Interviewer: The target is XisI from Cyanophyceae: MAQLEKYRNSIKKVLTEYHKWVSGSANLDQESCLVFDEIHDQYFWLFMGWEGKKKIRNIQVHIRIKNDKIYIEEDWTEEGIANELLTEGVPKEDIVLAFHDPESRKFTEFAVV

The starting minibinder is: RRRKRRLINRRRLRRLRRRFEKLFESPDYTDEEVRDLAKEAYSMNRYIVADILVKLIKKEHPDIGDEELERIFRIILNL

In silico complex, binder last:
Amino acid sequence: MAQLEKYRNSIKKVLTEYHKWVSGSANLDQESCLVFDEIHDQYFWLFMGWEGKKKIRNIQVHIRIKNDKIYIEEDWTEEGIANELLTEGVPKEDIVLAFHDPESRKFTEFAVV
Amino acid sequence: RRRKRRLINRRRLRRLRRRFEKLFESPDYTDEEVRDLAKEAYSMNRYIVADILVKLIKKEHPDIGDEELERIFRIILNL
Repeated sequence: MAQLEKYRNSIKKVLTEYHKWVSGSANLDQESCLVFDEIHDQYFWLFMGWEGKKKIRNIQVHIRIKNDKIYIEEDWTEEGIANELLTEGVPKEDIVLAFHDPESRKFTEFAVV
Repeated sequence: RRRKRRLINRRRLRRLRRRFEKLFESPDYTDEEVRDLAKEAYSMNRYIVADILVKLIKKEHPDIGDEELERIFRIILNL
């Protein structure tokens, strides 16, 4: 559907902009990675590398599309991926804050499911 | 208005989590105390902070009702 393709493009745009933003930084200990599976609608932005002596593989953002809605499963951005998607024109009714347990989702303006 | 992209500072969030944990260890916490601590999260993604706090509240007060939980949630989100 044309709406779903717009959502895929918005997700990729937002995550790509974050990836580009950190890639302008000369952090040699960590690498920013994008993983886009457009067949199963799974979208990741993560850091791999080292924090001191610790090996890390830290998901910064995990988004998926389910039932024609965007589910935000993980979000370490200060602005908030939901707000980035609103700016891209995604209606709040099509965004689920999936990091909230289902009972708590009713307390926000975003979709429960 | 968007200034620039930032990631949540994990050390700052961890410190905030511990302060809320201490607050919720008491059954006598107040809305004012919750609001005062929540102000430190205003520069962070408050939806993520709210998730963390709901988990802490449920851990410390497993019989908490939906009405009180919603009230705390709205304080944190500034709604």

Designer: All structures and binding effects here are model predictions, so experiments might show something different.

Interviewer: What does the first trial, Ser43Gly + Val49Leu, do to the binder?

Designer: Ser43, in a loop, only grazes target Glu78, and Val49 in helix 3 has no lasting contact. The pair is predicted to be harmless. The replacements engage the target no more than before, and the starting design remains the parent sequence.

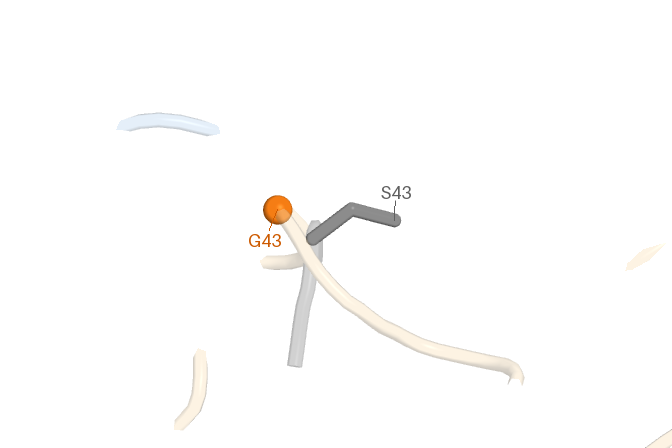
Ser43Gly, with no target residue near enough to draw; close-ups show old side chains in gray, new ones in orange and target residues in blue. Only one of the repeated predictions is pictured each time, with dashes for its possible hydrogen bonds; only those that persist from model to model count as bonds in the text.

Interviewer: And Lys58Asn + Leu69Phe?

Designer: Lys58 in helix 3 forms a salt bridge with target Asp101, while Leu69 in helix 4 rests on target Phe107. Predicted binding is about unchanged, so the parent stays. Phe69 keeps that packing, and the lost bridge seems dispensable.

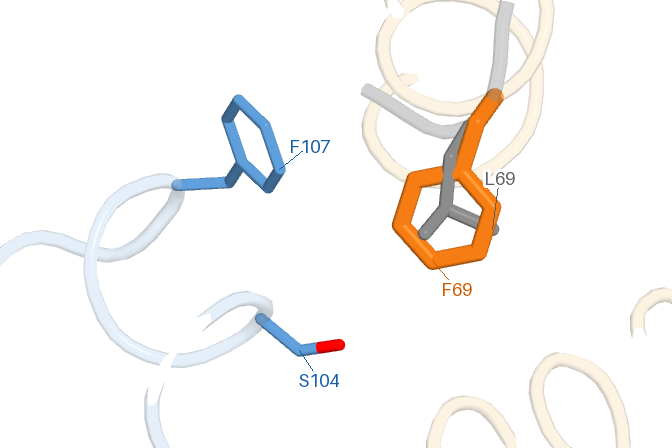
Leu69Phe with target Ser104 and Phe107.

Interviewer: What about Ser43Thr + Leu79Ile?

Designer: These loop residues just brush target Glu78 and Phe107, respectively. The swaps are predicted to be harmless, but aren't kept. Both positions stay peripheral, which probably explains the indifference.

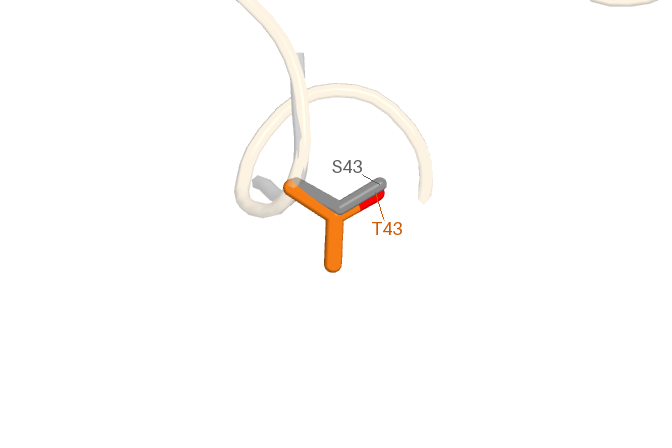
Ser43Thr, with no target residue close enough to show.

Interviewer: How does Tyr47Trp + Ile48Glu fare?

Designer: Both sit in helix 3. Tyr47 packs against the target's Leu97, Phe99, His100, Thr108 and Phe110, hydrogen bonding to Glu109 and, through backbone, to His100. Ile48 touches target Asp75 and Phe99. The pair is predicted to be very harmful, and no reliable bound structure emerges. Tryptophan may be too bulky, or Asp75 may repel the glutamate.

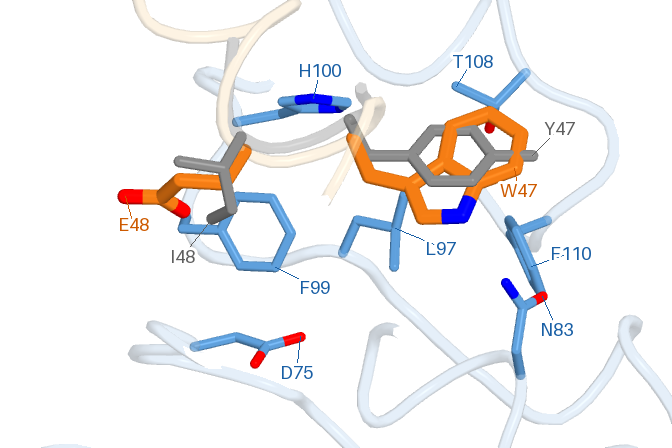
Tyr47Trp + Ile48Glu amid target Asp75, Leu97, Phe99, His100 and Phe110.

Interviewer: And Leu7Trp + Ile8Thr, in the N-terminal loop?

Designer: Leu7 nestles among target Trp21, Trp45, Phe47 and Thr77. Ile8 lies along target Trp76, Thr77 and Glu78, pairing backbones with Trp76. This is predicted to diminish binding sharply. The placement becomes uncertain, so crowding at 7 and lost hydrophobic surface at 8 are only guesses.

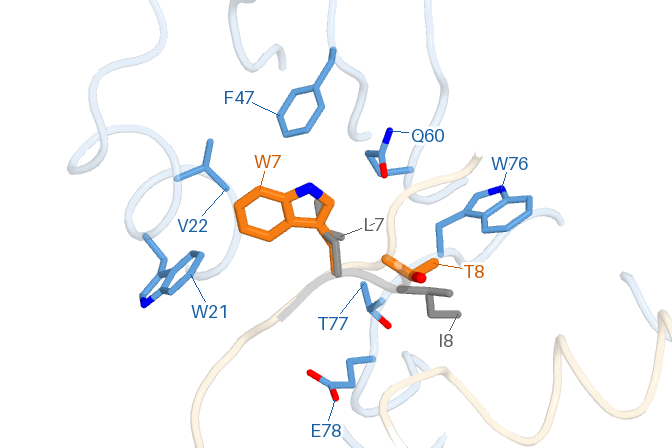
Leu7Trp + Ile8Thr with target Trp21, Phe47, Trp76, Thr77 and Glu78.

Interviewer: What happens with Tyr47Phe + Ala50His?

Designer: Tyr47 has its ring packing and its bond to target Glu109, while Ala50, on the same helix, skims target His100. The combination is predicted to be harmful. His50 bonds to His100, but Phe47 loses Glu109 and some packing. The missing hydroxyl may matter, or histidine may crowd the site.

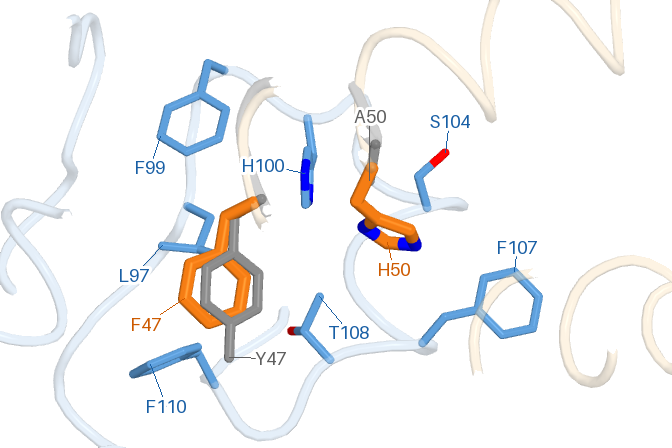
Tyr47Phe + Ala50His near target Leu97, Phe99, His100 and Phe110.

Interviewer: Where does Arg5Tyr + Glu70Thr lead?

Designer: Loop residue Arg5 lies on target Glu17, Tyr18 and Trp21, with a salt bridge to Glu17. Glu70 in helix 4 leans on target Phe107. The predicted effect is neutral, and the parent stands. Both replacements preserve the packing, which may matter more here than charge.

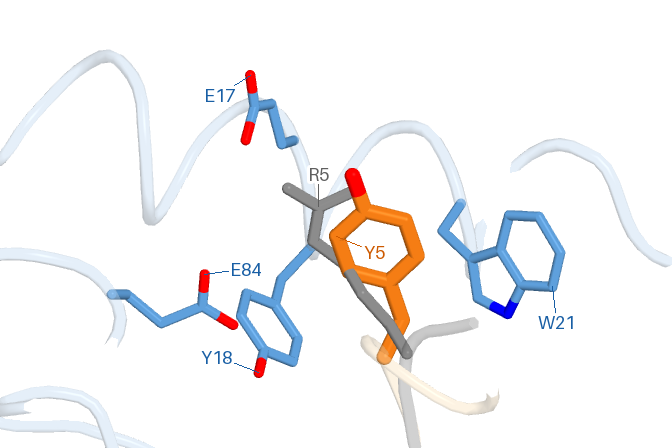
Arg5Tyr beside target Glu17, Tyr18 and Trp21.

Interviewer: And Asp51Asn + Phe73Leu?

Designer: Asp51 in helix 3 touches target Phe99 and His100. Phe73 in helix 4 covers target His100, Ser104, Phe107 and Thr108. The pair is predicted to be harmless, though it isn't adopted. Asn51 adds a hydrogen bond to Phe99's backbone, while Leu73 retains only Phe107, so gain and loss may cancel.

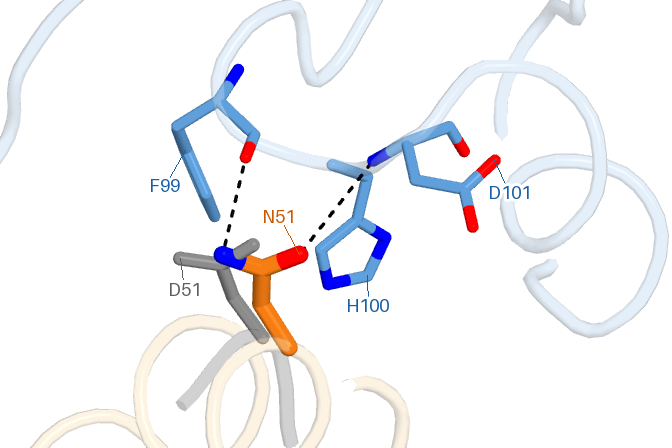
Asp51Asn with target Phe99, His100 and Asp101.

Interviewer: What comes of Ala50Arg + Glu70Lys + Leu79Ile?

Designer: Ala50 is at the edge of target His100, Glu70 rests on target Phe107, and Leu79 hardly reaches that ring. Together the swaps are predicted to diminish binding, with no trustworthy bound structure. Leu79Ile was tolerated earlier, so suspicion falls on the long, positive side chains.

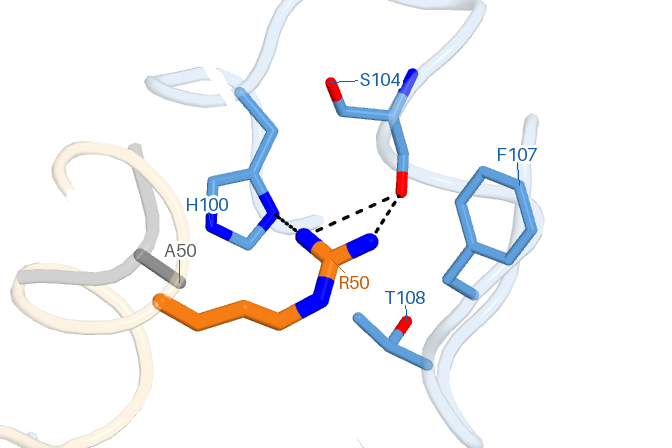
Ala50Arg near target His100, Ser104, Phe107 and Thr108.

Interviewer: How about Leu7Tyr + Glu70Val?

Designer: Leu7 sits in the target's aromatic cluster, and Glu70 against its Phe107. The prediction is that this is harmful. Tyr7 trades target Thr77 for Gln60, and Val70 keeps Phe107, but binder Ile8, Asp66 and Leu69 lose contacts. The larger ring may shift the binder, though valine could contribute.

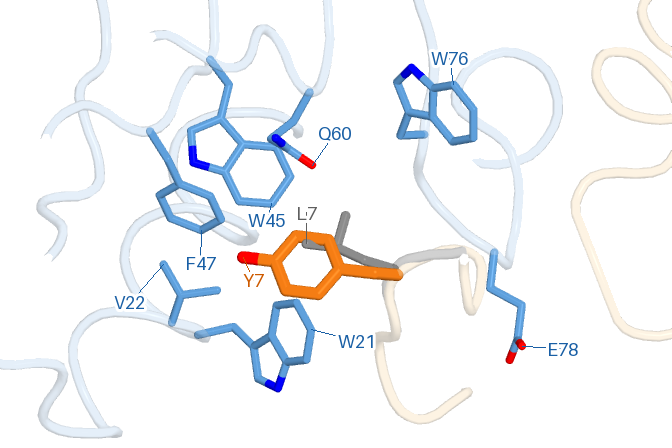
Leu7Tyr among target Trp21, Trp45, Phe47 and Gln60.

Interviewer: And Arg5Tyr + Val54Leu?

Designer: Arg5 bridges to target Glu17, and Val54 in helix 3 scarcely meets target Asp101 and Ser104. These swaps are predicted to be harmless, leaving the parent in place. Tyr5 keeps the packing and hydrogen bonds to Glu17, perhaps replacing the bridge. Leu54 only brushes Ser104.

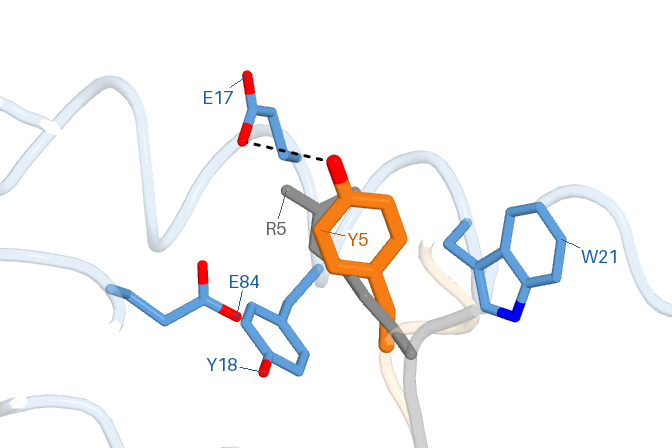
Arg5Tyr with target Glu17, Tyr18, Trp21 and Glu84.

Interviewer: What does Asp51His + Phe73Lys do?

Designer: Asp51 rests on target Phe99 and His100, and Phe73 on the patch around target Phe107. The pair is predicted to diminish binding. His51 bonds to Phe99's backbone, but Lys73 abandons the patch for target Asp101, and binder Lys58 and Asp66 lose their salt bridges. Giving up hydrophobic cover is a plausible cause.

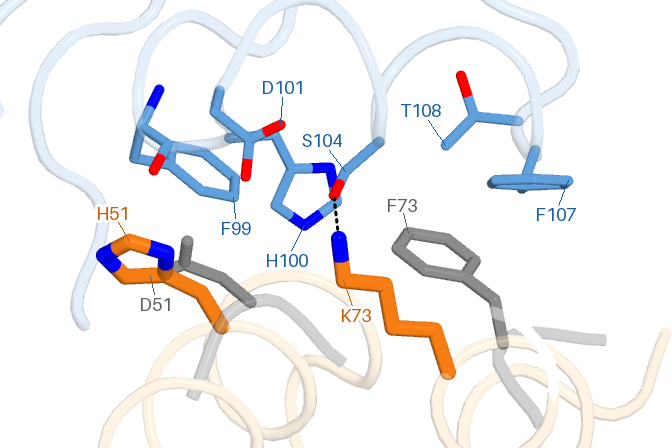
Asp51His + Phe73Lys near target Phe99, His100, Asp101 and Phe107.

Interviewer: And Ile48Val + Val54Phe?

Designer: Ile48 contacts target Asp75 and Phe99, while Val54 falls just short of packing on target Asp101 and Ser104. This is predicted to be helpful, and becomes the parent sequence. Val48 keeps Phe99, and Phe54 spreads across Asp101, Glu103 and Ser104. The ring probably fills space that valine and leucine leave open, although neither swap is tested alone.

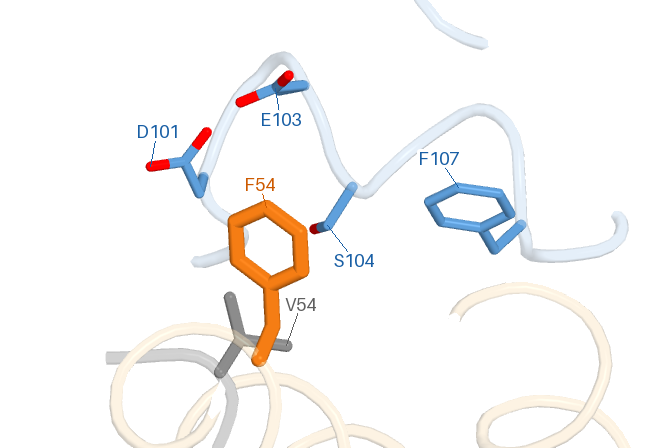
Val54Phe with target Asp101, Glu103, Ser104 and Phe107.

Interviewer: What about Leu13Tyr + Ser43Ala + Phe54Met?

Designer: Leu13 in helix 1 lies on target Trp76, Ser43 grazes target Glu78, and Phe54 has its new patch. The set is predicted to be very harmful. Tyr13 and Ala43 keep similar contacts, but Met54 leaves the patch for target Phe107, and several recently gained contacts vanish. That suggests the ring matters, without clearing Tyr13.

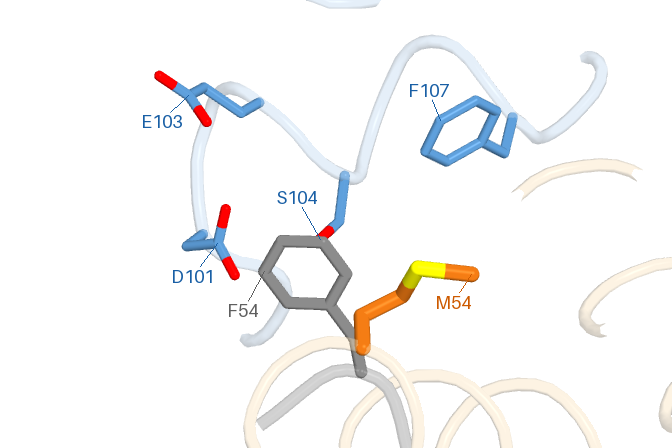
Phe54Met near target Asp101, Glu103, Ser104 and Phe107.

Interviewer: And Ala50Ser + Phe73Tyr?

Designer: Ala50 skims target His100, and Phe73 now touches target Ser104, Phe107 and Thr108. Predicted binding holds about level, so the parent is retained. Ser50 hydrogen bonds to His100 and Tyr73 to target Glu109, but binder Phe54 slides from Asp101 and Glu103 toward Phe107, possibly offsetting the gains.

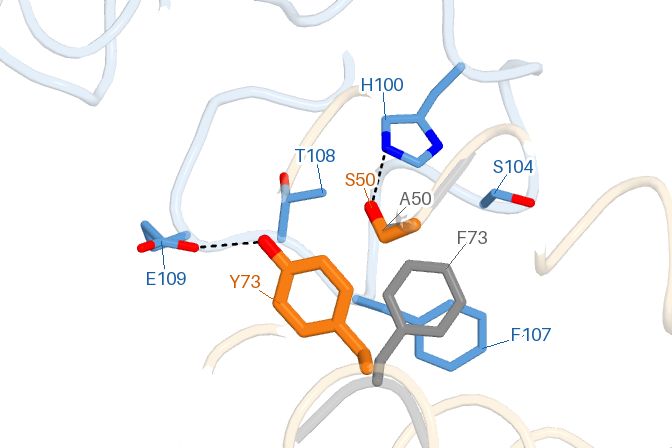
Ala50Ser + Phe73Tyr with target His100, Phe107, Thr108 and Glu109.

Interviewer: How does Leu7Gln + Tyr47Gln turn out?

Designer: Leu7 occupies the cluster around target Trp45, and Tyr47 the one around target Phe99. The pair is predicted to be harmful. Gln7 loses target Trp21 and Thr77, and Gln47 loses target Glu109 and Phe110. Flexible polar chains probably fill these largely hydrophobic sites poorly.

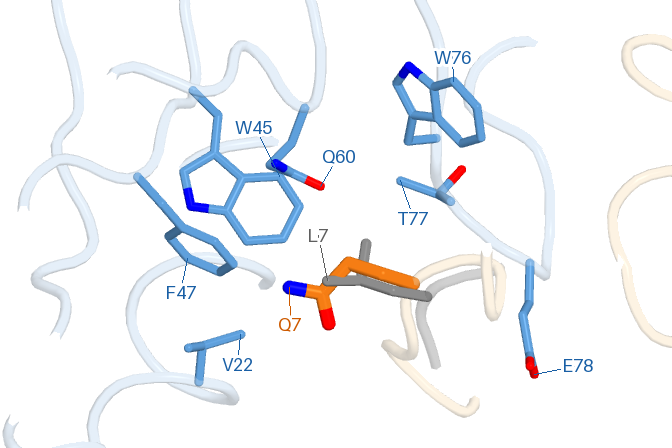
Leu7Gln among target Trp45, Phe47, Gln60 and Thr77.

Interviewer: And Arg10Ala + Ser43Lys + Val48Gly?

Designer: Arg10 in helix 1 lies against target Trp76, Ser43 is near target Glu78, and Val48 touches target Phe99. This is predicted to diminish binding greatly, and the binder has no dependable placement. Shortening 10 and 48 presumably strips away packing, and glycine may loosen helix 3.

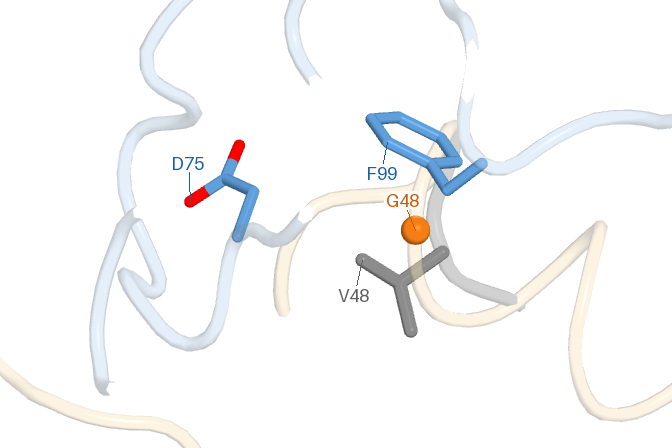
Val48Gly beside target Asp75 and Phe99.

Interviewer: What of Arg5His + Arg6Lys + Asp51Ala?

Designer: Arg5 lies on target Glu17, Tyr18 and Trp21, and its loop neighbor Arg6 pairs backbones with target Glu78. Asp51 touches target Phe99 and His100 and now bonds to Asp101's backbone. The trio is predicted to boost binding strongly, and becomes the parent sequence. His5 keeps the packing without the salt bridge, and Lys6 keeps the pairing. Ala51 retains its packing, while binder Lys55 gains a salt bridge to Asp101. Removing a negative charge near Asp101 may help, but Asp51Asn and Asp51His brought no gain in their combinations, so the credit is unresolved.

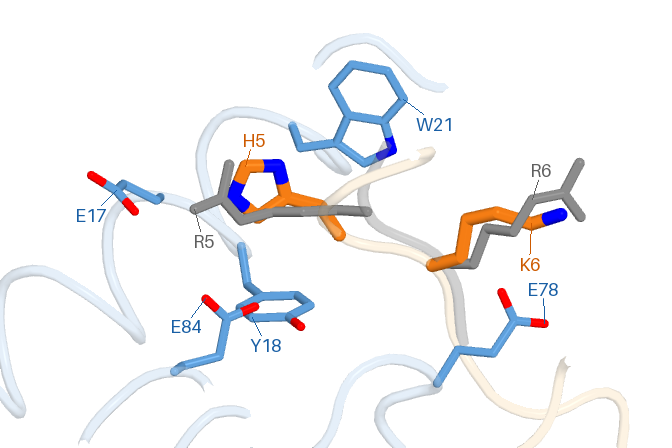
Arg5His + Arg6Lys with target Glu17, Tyr18, Trp21 and Glu78.

Interviewer: And His5Ile + Val48Thr + Leu69Trp?

Designer: His5 rests on target Glu17, Tyr18 and Trp21, Val48 on target Phe99, and Leu69 on target Phe107. The set is predicted to be very harmful. Ile5 loses Glu17, Thr48 leaves Phe99 to bond with target Asp75's backbone, and Trp69 makes no stable contact. Lost hydrophobic packing is a likely cause.

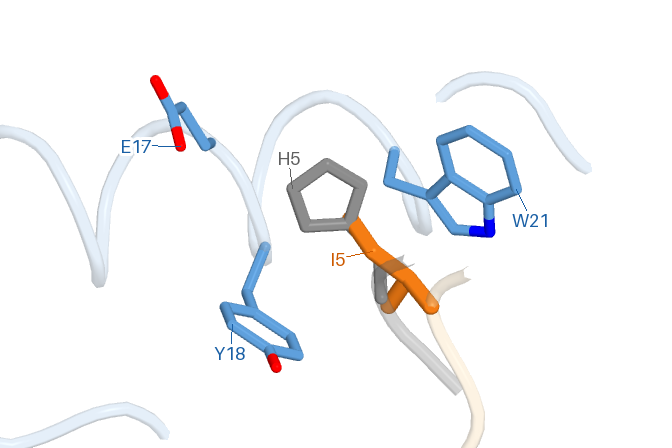
His5Ile beside target Glu17, Tyr18 and Trp21.

Interviewer: Which design is best overall?

Designer: The one carrying Arg5His + Arg6Lys + Ile48Val + Asp51Ala + Val54Phe, which is predicted to bind far better than the start: RRRKHKLINRRRLRRLRRRFEKLFESPDYTDEEVRDLAKEAYSMNRYVVAAILFKLIKKEHPDIGDEELERIFRIILNL

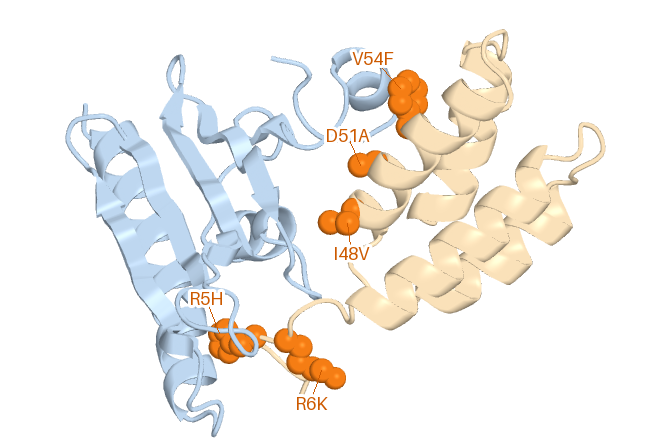
The final complex, with the target pale blue, the binder pale orange and side chains that differ from the start as orange spheres.

Interviewer: What does this target want from a binder?

Designer: The predictions favor hydrophobic side chains fitted to its aromatic patches. In the binder's N-terminal loop, that means leucine at 7 against target Trp45 and Phe47, and isoleucine at 8 along target Trp76, which binder Arg10 and Leu13 also cover. Position 5 accepts a ring, and residues 6, 8 and 45 supply backbone pairing.

In helix 3, they favor tyrosine at 47 and a branched hydrophobic residue at 48, both on target Phe99, with alanine at 51 and phenylalanine at 54 near target Asp101. In helix 4, nonpolar residues at 69 and 73 cover target Phe107. Individual salt bridges seem less important.

They disfavor large rings or glutamine at 7, replacing Tyr47, polar residues or glycine at 48, bulk at 50, tryptophan at 69 and lysine at 73. Since every trial combines swaps, each preference remains an inference.